A lone tyrosine sits on a helix at this site on a PemK/MazF family toxin from Enterobacterales, with acidic residues and glycine-bearing loops nearby. The binder is an antibody Fv, numbered sequentially along each chain. Every structure and effect here is predicted, and none is measured.

Target: MPPKKGTSKFKRGQIWNIDLSPTRGHEIRTGVKDNTRPCLILSPSNVNNIGMVFIAPITQGASDIASEEGFLVTLSGAGTKTAGKIVLNQSRFLDIKDRVSSSSPVEKVDNYIVEECLGKLNAILDLELEEED

Starting Fv: VH: DVQLQESGPSLVKPSQTLSLTCSVTGDTISSRIWSWIRKFPGNRLEYMGYVDGLGNTLYNPSLKSRISITRDTSKNQYYLDLNSVTTEDTATYYCANKQLNYWGQGTLVTVSA VL: DIVLTQSPATLSVTPGNSVSLSCRASQSILNIIHWYQQKSHESPRLLIKYGNRLQSGIPSRFRGRGRGTRFRLSINSVETEDFGMYFCQQDYSTPPTFGGGTKLEIK

This is the structural model for those sequences.
């Protein structure tokens, strides 16, 4: 059984700078040794409290992705401190406790941004298997 | 709650610029992304473009050289300018947020000599 | 641009019966499709996002389904307030595009 961690400081909708090293293949990278970049937390508190947190990285580089625009959610100009695009097909679970250097998040985004991300993730993952006629 | 209201002329002559204002209440325009949509006679809807909280825009390529969307954060308003209009630009014009779940009531603009 | 084709153009129904409206995309858009209702003299009203996510305040008789290129909006036991225009809209690729609409009218 995984250890019970109580209440995690990591909450859905928060942006943290997270070290994604090491990276391989088509995984998003900064081009520096410490591949730290802003990431949006998408998993709810009951998941985060167990220790693994589902995150989506944020990029300002369009060439970092060859993917469909349906995998992206724009943050630039949406009232956030963080600029760029959330790259949903680069989402992953990580144990982020030792991958953050700050004690607090960069910010928490409005719920509508989270809702857009979750809707596109649902589309990417085809979570509604009964949608076939 | 967020409310949007279009204002501007209901009649514009061909070759002129169509200019509309969207007044937003219940939210600060600099914190959101705001759109213009139009509905032609015959019920065809066209997404025209948006302006974001930093003033950046995305325009429908079909309108590219004719459209300008701007904003004035001190008045909590954003604007549509459509240059060189023809009778084919006759439509009901709507302002809306990016998610398209808040819409203005629409304003009919007729382009006629 | 991604073309959305809605059919039929007009659908006549007696209240209490069920209907299904079709939307076909010119290429795959996954489930990234939204449905709107527009009644006479009103603005469009968002019903469903992402193929099947019913929006707050929308009655459960509305149901969306489909993936890829073929999508449907179903209304179970149509009520008198349901008559009006229905539009599908893709949000997969810029620019967003709308279908030509289906008019739902009383038989």

The starting Fv is the first reference. Each variant is built on the reference and compared with it.

With glutamate in place of heavy-chain Ile33, the binder is expected to bind less tightly. This CDR-H1 isoleucine rests on the target's Ala78, and the variant has no dependable pose. A carboxylate is probably a poor partner for that small nonpolar patch.

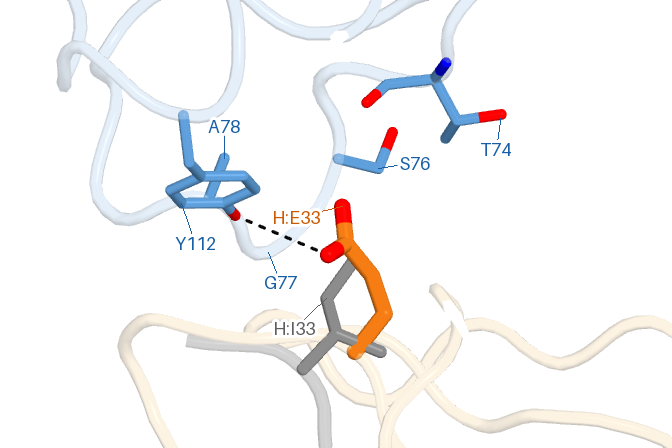
Glutamate in place of heavy-chain Ile33 near Gly77 and Ala78, with the old side chain gray, the new one orange and target residues blue. In every panel, a dashed line is a polar contact in that particular model; some don't hold up in repeat predictions, and the text doesn't count them.

For threonine in place of heavy-chain Leu54 and arginine in place of light-chain Thr94, predicted binding goes down. The CDR-H2 leucine lies against the target's Gly77, while the CDR-L3 threonine only grazes its Glu69. The variant cannot be placed with confidence, and either mutation could be responsible.

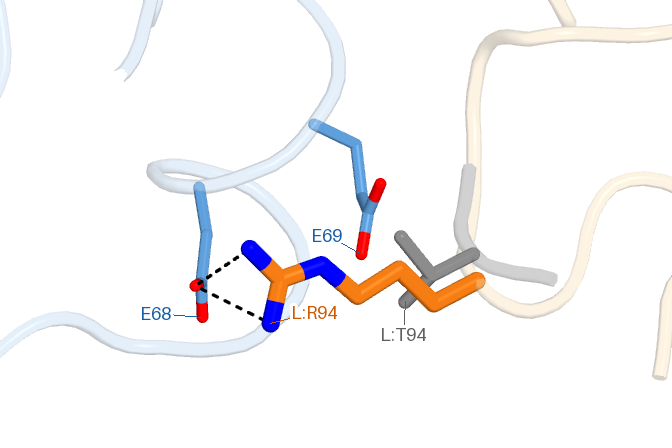
Arginine in place of light-chain Thr94, with the target's Glu68 and Glu69.

Glycine in place of heavy-chain Arg32 is predicted to be detrimental. The CDR-H1 arginine forms a salt bridge with the target's Asp110 and leans on its Tyr112. Glycine can do neither, which plausibly explains why no reliable pose emerges.

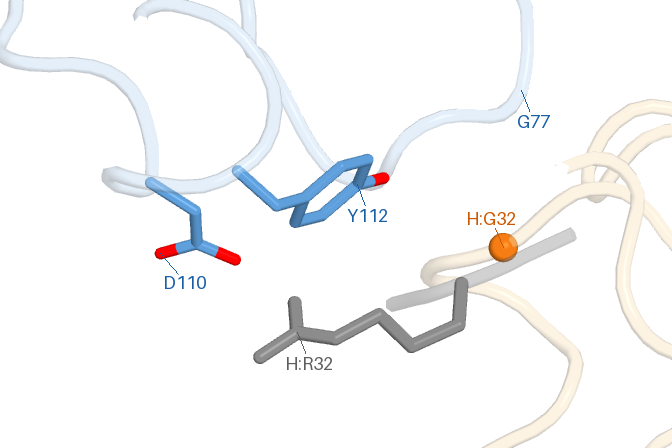
Glycine in place of heavy-chain Arg32, with the target's Asp110 and Tyr112.

We estimate that valine in place of heavy-chain Gln99, with histidine in place of light-chain Ser93, diminishes binding. The CDR-H3 glutamine meets the target's Tyr112, and the CDR-L3 serine just brushes its Glu69. Valine lacks glutamine's reach and amide, but the pose is uncertain and the two effects cannot be separated.

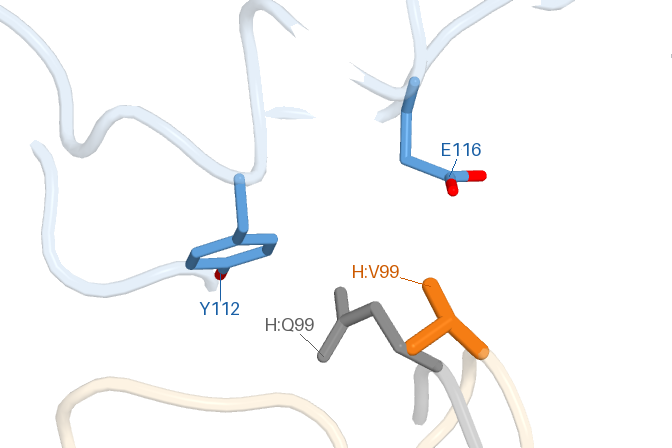
Valine in place of heavy-chain Gln99, with the target's Tyr112 and Glu116.

Given serine in place of light-chain Asn31, we expect improved binding. The CDR-L1 asparagine presses on the target's Ala123, which serine hardly touches. Elsewhere, heavy-chain Gln99 gains a hydrogen bond to the target's Glu116, light-chain Tyr50 packs against that same glutamate, and light-chain Leu30 reaches the target's Ile124. The smaller residue may let its neighbours settle onto the helix. This variant becomes the reference.

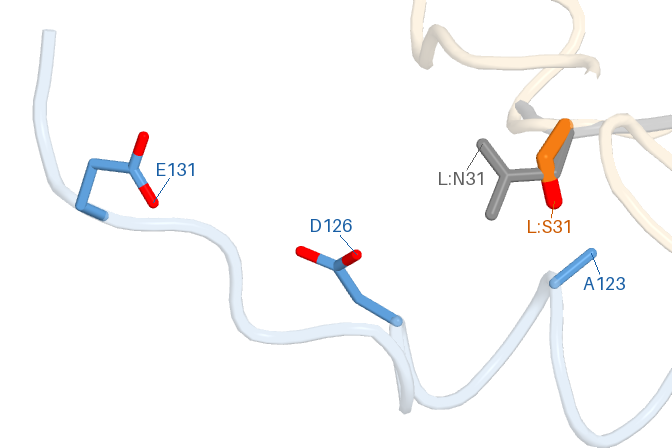
Serine in place of light-chain Asn31, with the target's Ala123 and Asp126.

The predicted outcome of lysine in place of heavy-chain Ser31 and isoleucine in place of light-chain Leu30 is a gain in binding. In CDR-H1, where serine made only glancing contact, lysine lies against the target's Gly79 and forms a backbone-to-backbone hydrogen bond with it. Isoleucine keeps leucine's nonpolar contacts with the target's Ala123 and Ile124. Light-chain Tyr50 also takes over the hydrogen bond to the target's Glu116 from heavy-chain Gln99, which now packs there. Neither mutation can be credited alone, and both are carried forward.

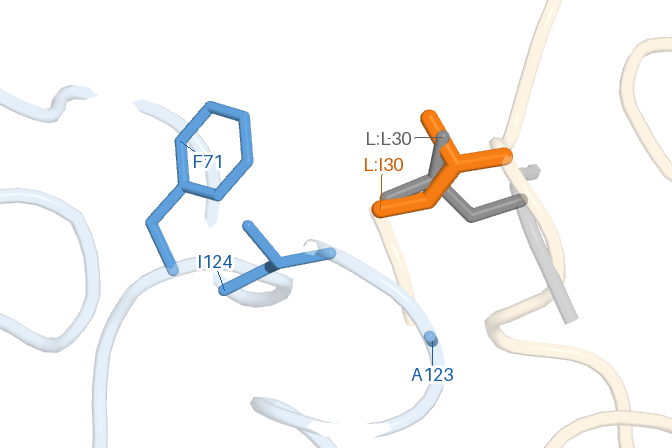
Isoleucine in place of light-chain Leu30, with the target's Phe71, Ala123 and Ile124.

With arginine in place of heavy-chain Ser30 and tyrosine in place of light-chain Asn52, the binder is expected to bind less tightly. Neither serine nor arginine holds a steady contact with the target. In CDR-L2, tyrosine keeps asparagine's contact with the target's Glu128 and adds one with Glu130, so the contacts do not explain the loss.

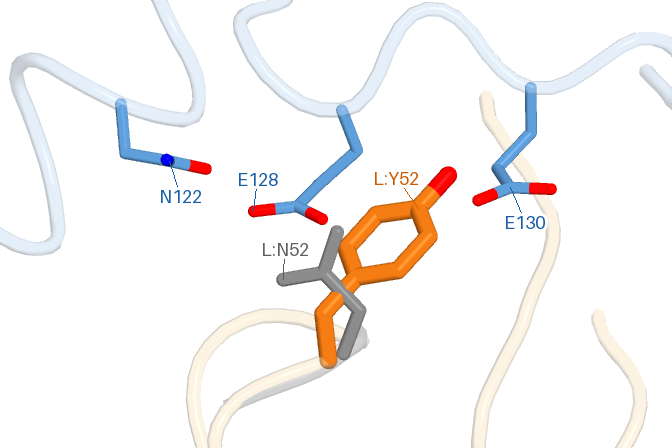
Tyrosine in place of light-chain Asn52, with the target's Asn122, Glu128 and Glu130.

For leucine in place of heavy-chain Asp52, predicted binding falls sharply. The CDR-H2 aspartate sits against the target's Gly77, and leucine covers Ser76 as well. Heavy-chain Lys98 gains a salt bridge to the target's Glu116, and light-chain Thr94 gains hydrogen bonds to its Glu69. However, Glu116 loses its contacts with heavy-chain Gln99 and light-chain Lys49 and Tyr50. The bulkier side chain may shift the Fv into a poorer fit on the helix.

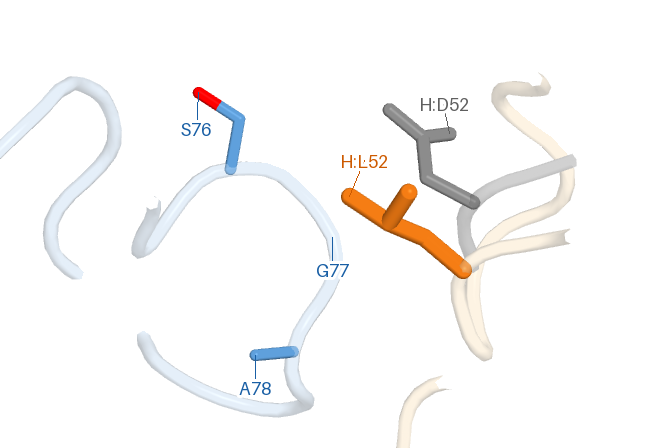
Leucine in place of heavy-chain Asp52, with the target's Ser76, Gly77 and Ala78.

Threonine in place of light-chain Ile32, with tyrosine in place of light-chain Lys49, is predicted to be strongly detrimental. The CDR-L1 isoleucine packs against the target's Gly70, which threonine merely skims. The framework lysine forms a salt bridge with the target's Glu116, whereas tyrosine only brushes Glu115. Losing either the nonpolar contact or the charge pair could be costly.

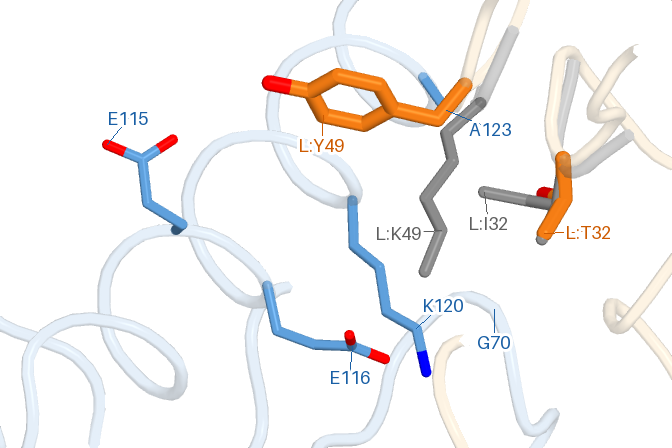
Threonine in place of light-chain Ile32 and tyrosine in place of light-chain Lys49, with the target's Gly70, Glu115 and Glu116.

We estimate that leucine in place of heavy-chain Gln99, with valine in place of light-chain Tyr92, greatly diminishes binding. Leucine still meets the target's Glu116 but leaves Tyr112. In CDR-L3, valine keeps the backbone hydrogen bonds to the target's Glu69 and Gly70 but loses the ring's packing on Glu68, Gly70 and Phe71. Backbone pairing apparently cannot make up for the lost side-chain contacts.

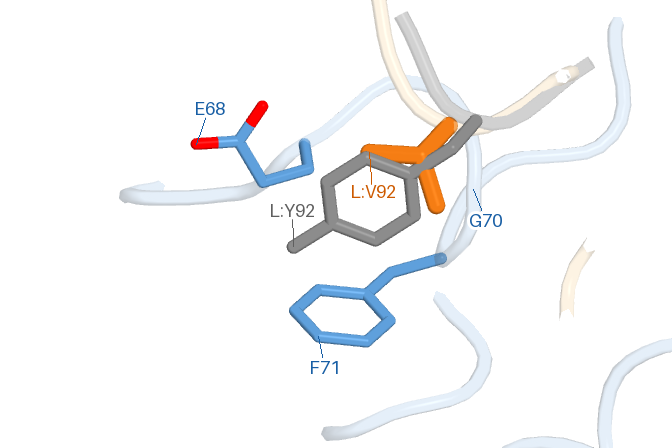
Valine in place of light-chain Tyr92, with the target's Glu68, Gly70 and Phe71.

Given aspartate in place of light-chain Ile32 and proline in place of light-chain Ser93, we expect much weaker binding. Isoleucine covered the target's Gly70, while serine scarcely reached its Glu68. No trustworthy pose results. Aspartate may be hard to bury there, and proline may distort CDR-L3.

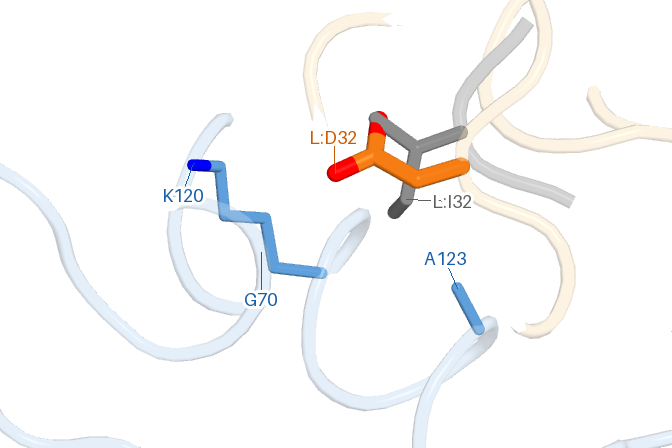
Aspartate in place of light-chain Ile32, with the target's Gly70, Lys120 and Ala123.

The predicted outcome of phenylalanine in place of light-chain Ile32 and tyrosine in place of light-chain Arg53 is a loss of binding. Phenylalanine extends from the target's Gly70 to Lys120, Ala123 and Ile124, but light-chain Ile30 loses its hold on the last two, which suggests crowding. In CDR-L2, tyrosine gives up arginine's salt bridge to the target's Glu115 and its packing on Gly119, and finds no lasting partner.

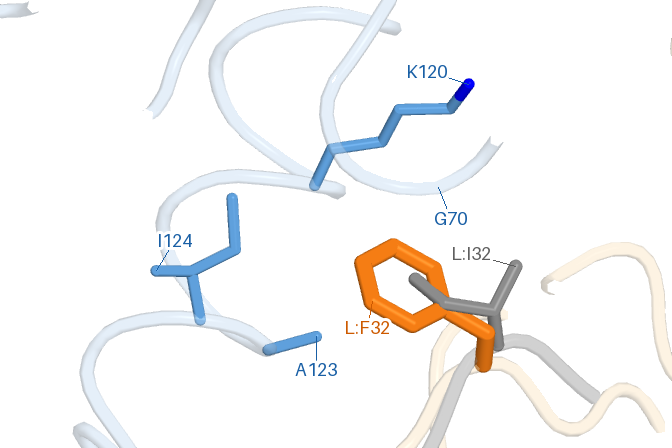
Phenylalanine in place of light-chain Ile32, with the target's Gly70, Lys120, Ala123 and Ile124.

With asparagine in place of heavy-chain Leu54 and leucine in place of light-chain Arg53, the binder is expected to bind more tightly. Asparagine has only faint contact with the target's Gly77, but heavy-chain Ile33 now packs there. The new leucine trades arginine's contacts with the target's Glu115 and Gly119 for packing on Asn122. That salt bridge thus seems dispensable, though we cannot say which mutation brings the gain. This variant becomes the reference.

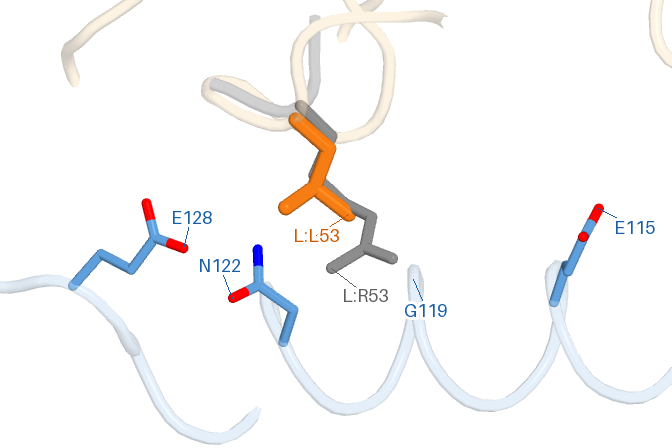
Leucine in place of light-chain Arg53, with the target's Glu115, Gly119 and Asn122.

For aspartate in place of light-chain Tyr92, predicted binding goes down. Tyrosine's packing and backbone hydrogen bond at the target's Gly70 give way to faint contacts with Glu69 and Gly70. Light-chain Ile30 also leaves the target's Ala123 and Ile124, and light-chain Arg67 loses its hydrogen bond to the Ala123 backbone. A short acid probably suits this acidic loop poorly.

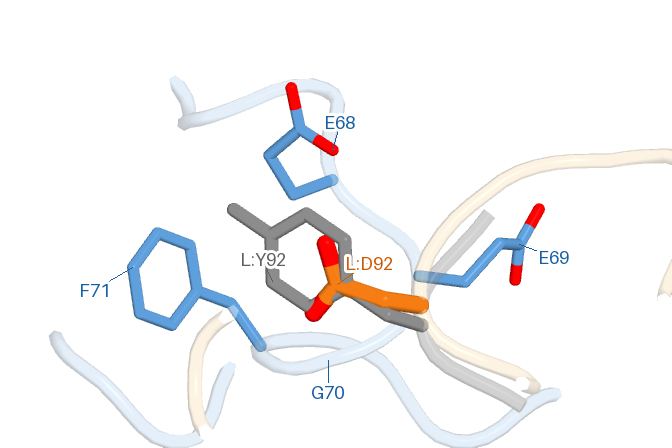
Aspartate in place of light-chain Tyr92, with the target's Glu68, Glu69, Gly70 and Phe71.

The best design overall carries heavy-chain Lys31 and Asn54 with light-chain Ile30, Ser31 and Leu53. It is predicted to bind far better than the starting Fv, with moderate confidence in the modelled interface.

Final Fv: VH: DVQLQESGPSLVKPSQTLSLTCSVTGDTISKRIWSWIRKFPGNRLEYMGYVDGNGNTLYNPSLKSRISITRDTSKNQYYLDLNSVTTEDTATYYCANKQLNYWGQGTLVTVSA VL: DIVLTQSPATLSVTPGNSVSLSCRASQSIISIIHWYQQKSHESPRLLIKYGNLLQSGIPSRFRGRGRGTRFRLSINSVETEDFGMYFCQQDYSTPPTFGGGTKLEIK

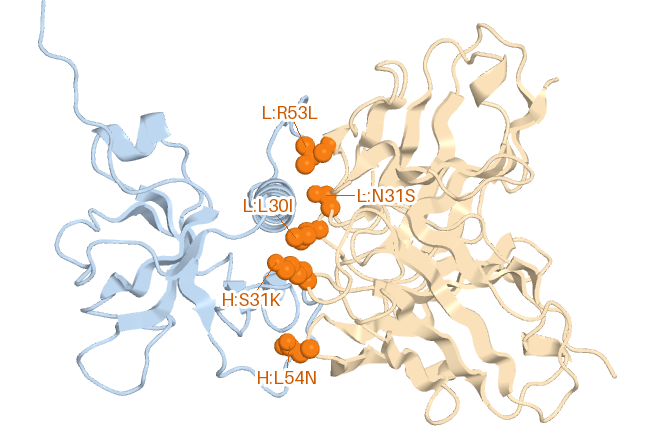
The final complex, with the target pale blue, the binder pale orange and side chains that differ from the start as orange spheres.

The predictions favor a binder that spans the target's helix and the loops beside it. On the heavy chain, that means arginine at 32 for the target's Asp110 and Tyr112, and nonpolar Ile33 with compact Asp52 against its Gly77–Ala78 loop. On the light chain, they favor a small residue at 31, an aliphatic one at 30 over the target's Ala123 and Ile124, and the Tyr92 ring on its Gly70.

The best design also surrounds the target's Glu116 with heavy-chain Gln99 and light-chain Lys49 and Tyr50, and pairs light-chain Arg63 and Arg67 with the target's Glu130 and Asp126. Light-chain Ile32 and Leu53 rest on the target's Gly70 and Asn122. Support for these choices comes only from paired mutations or modelled contacts.

The predictions argue against acids at heavy-chain 33 or light-chain 92, against stripping the side chain from heavy-chain 32, and against added bulk that gains a local contact while disturbing those along the helix.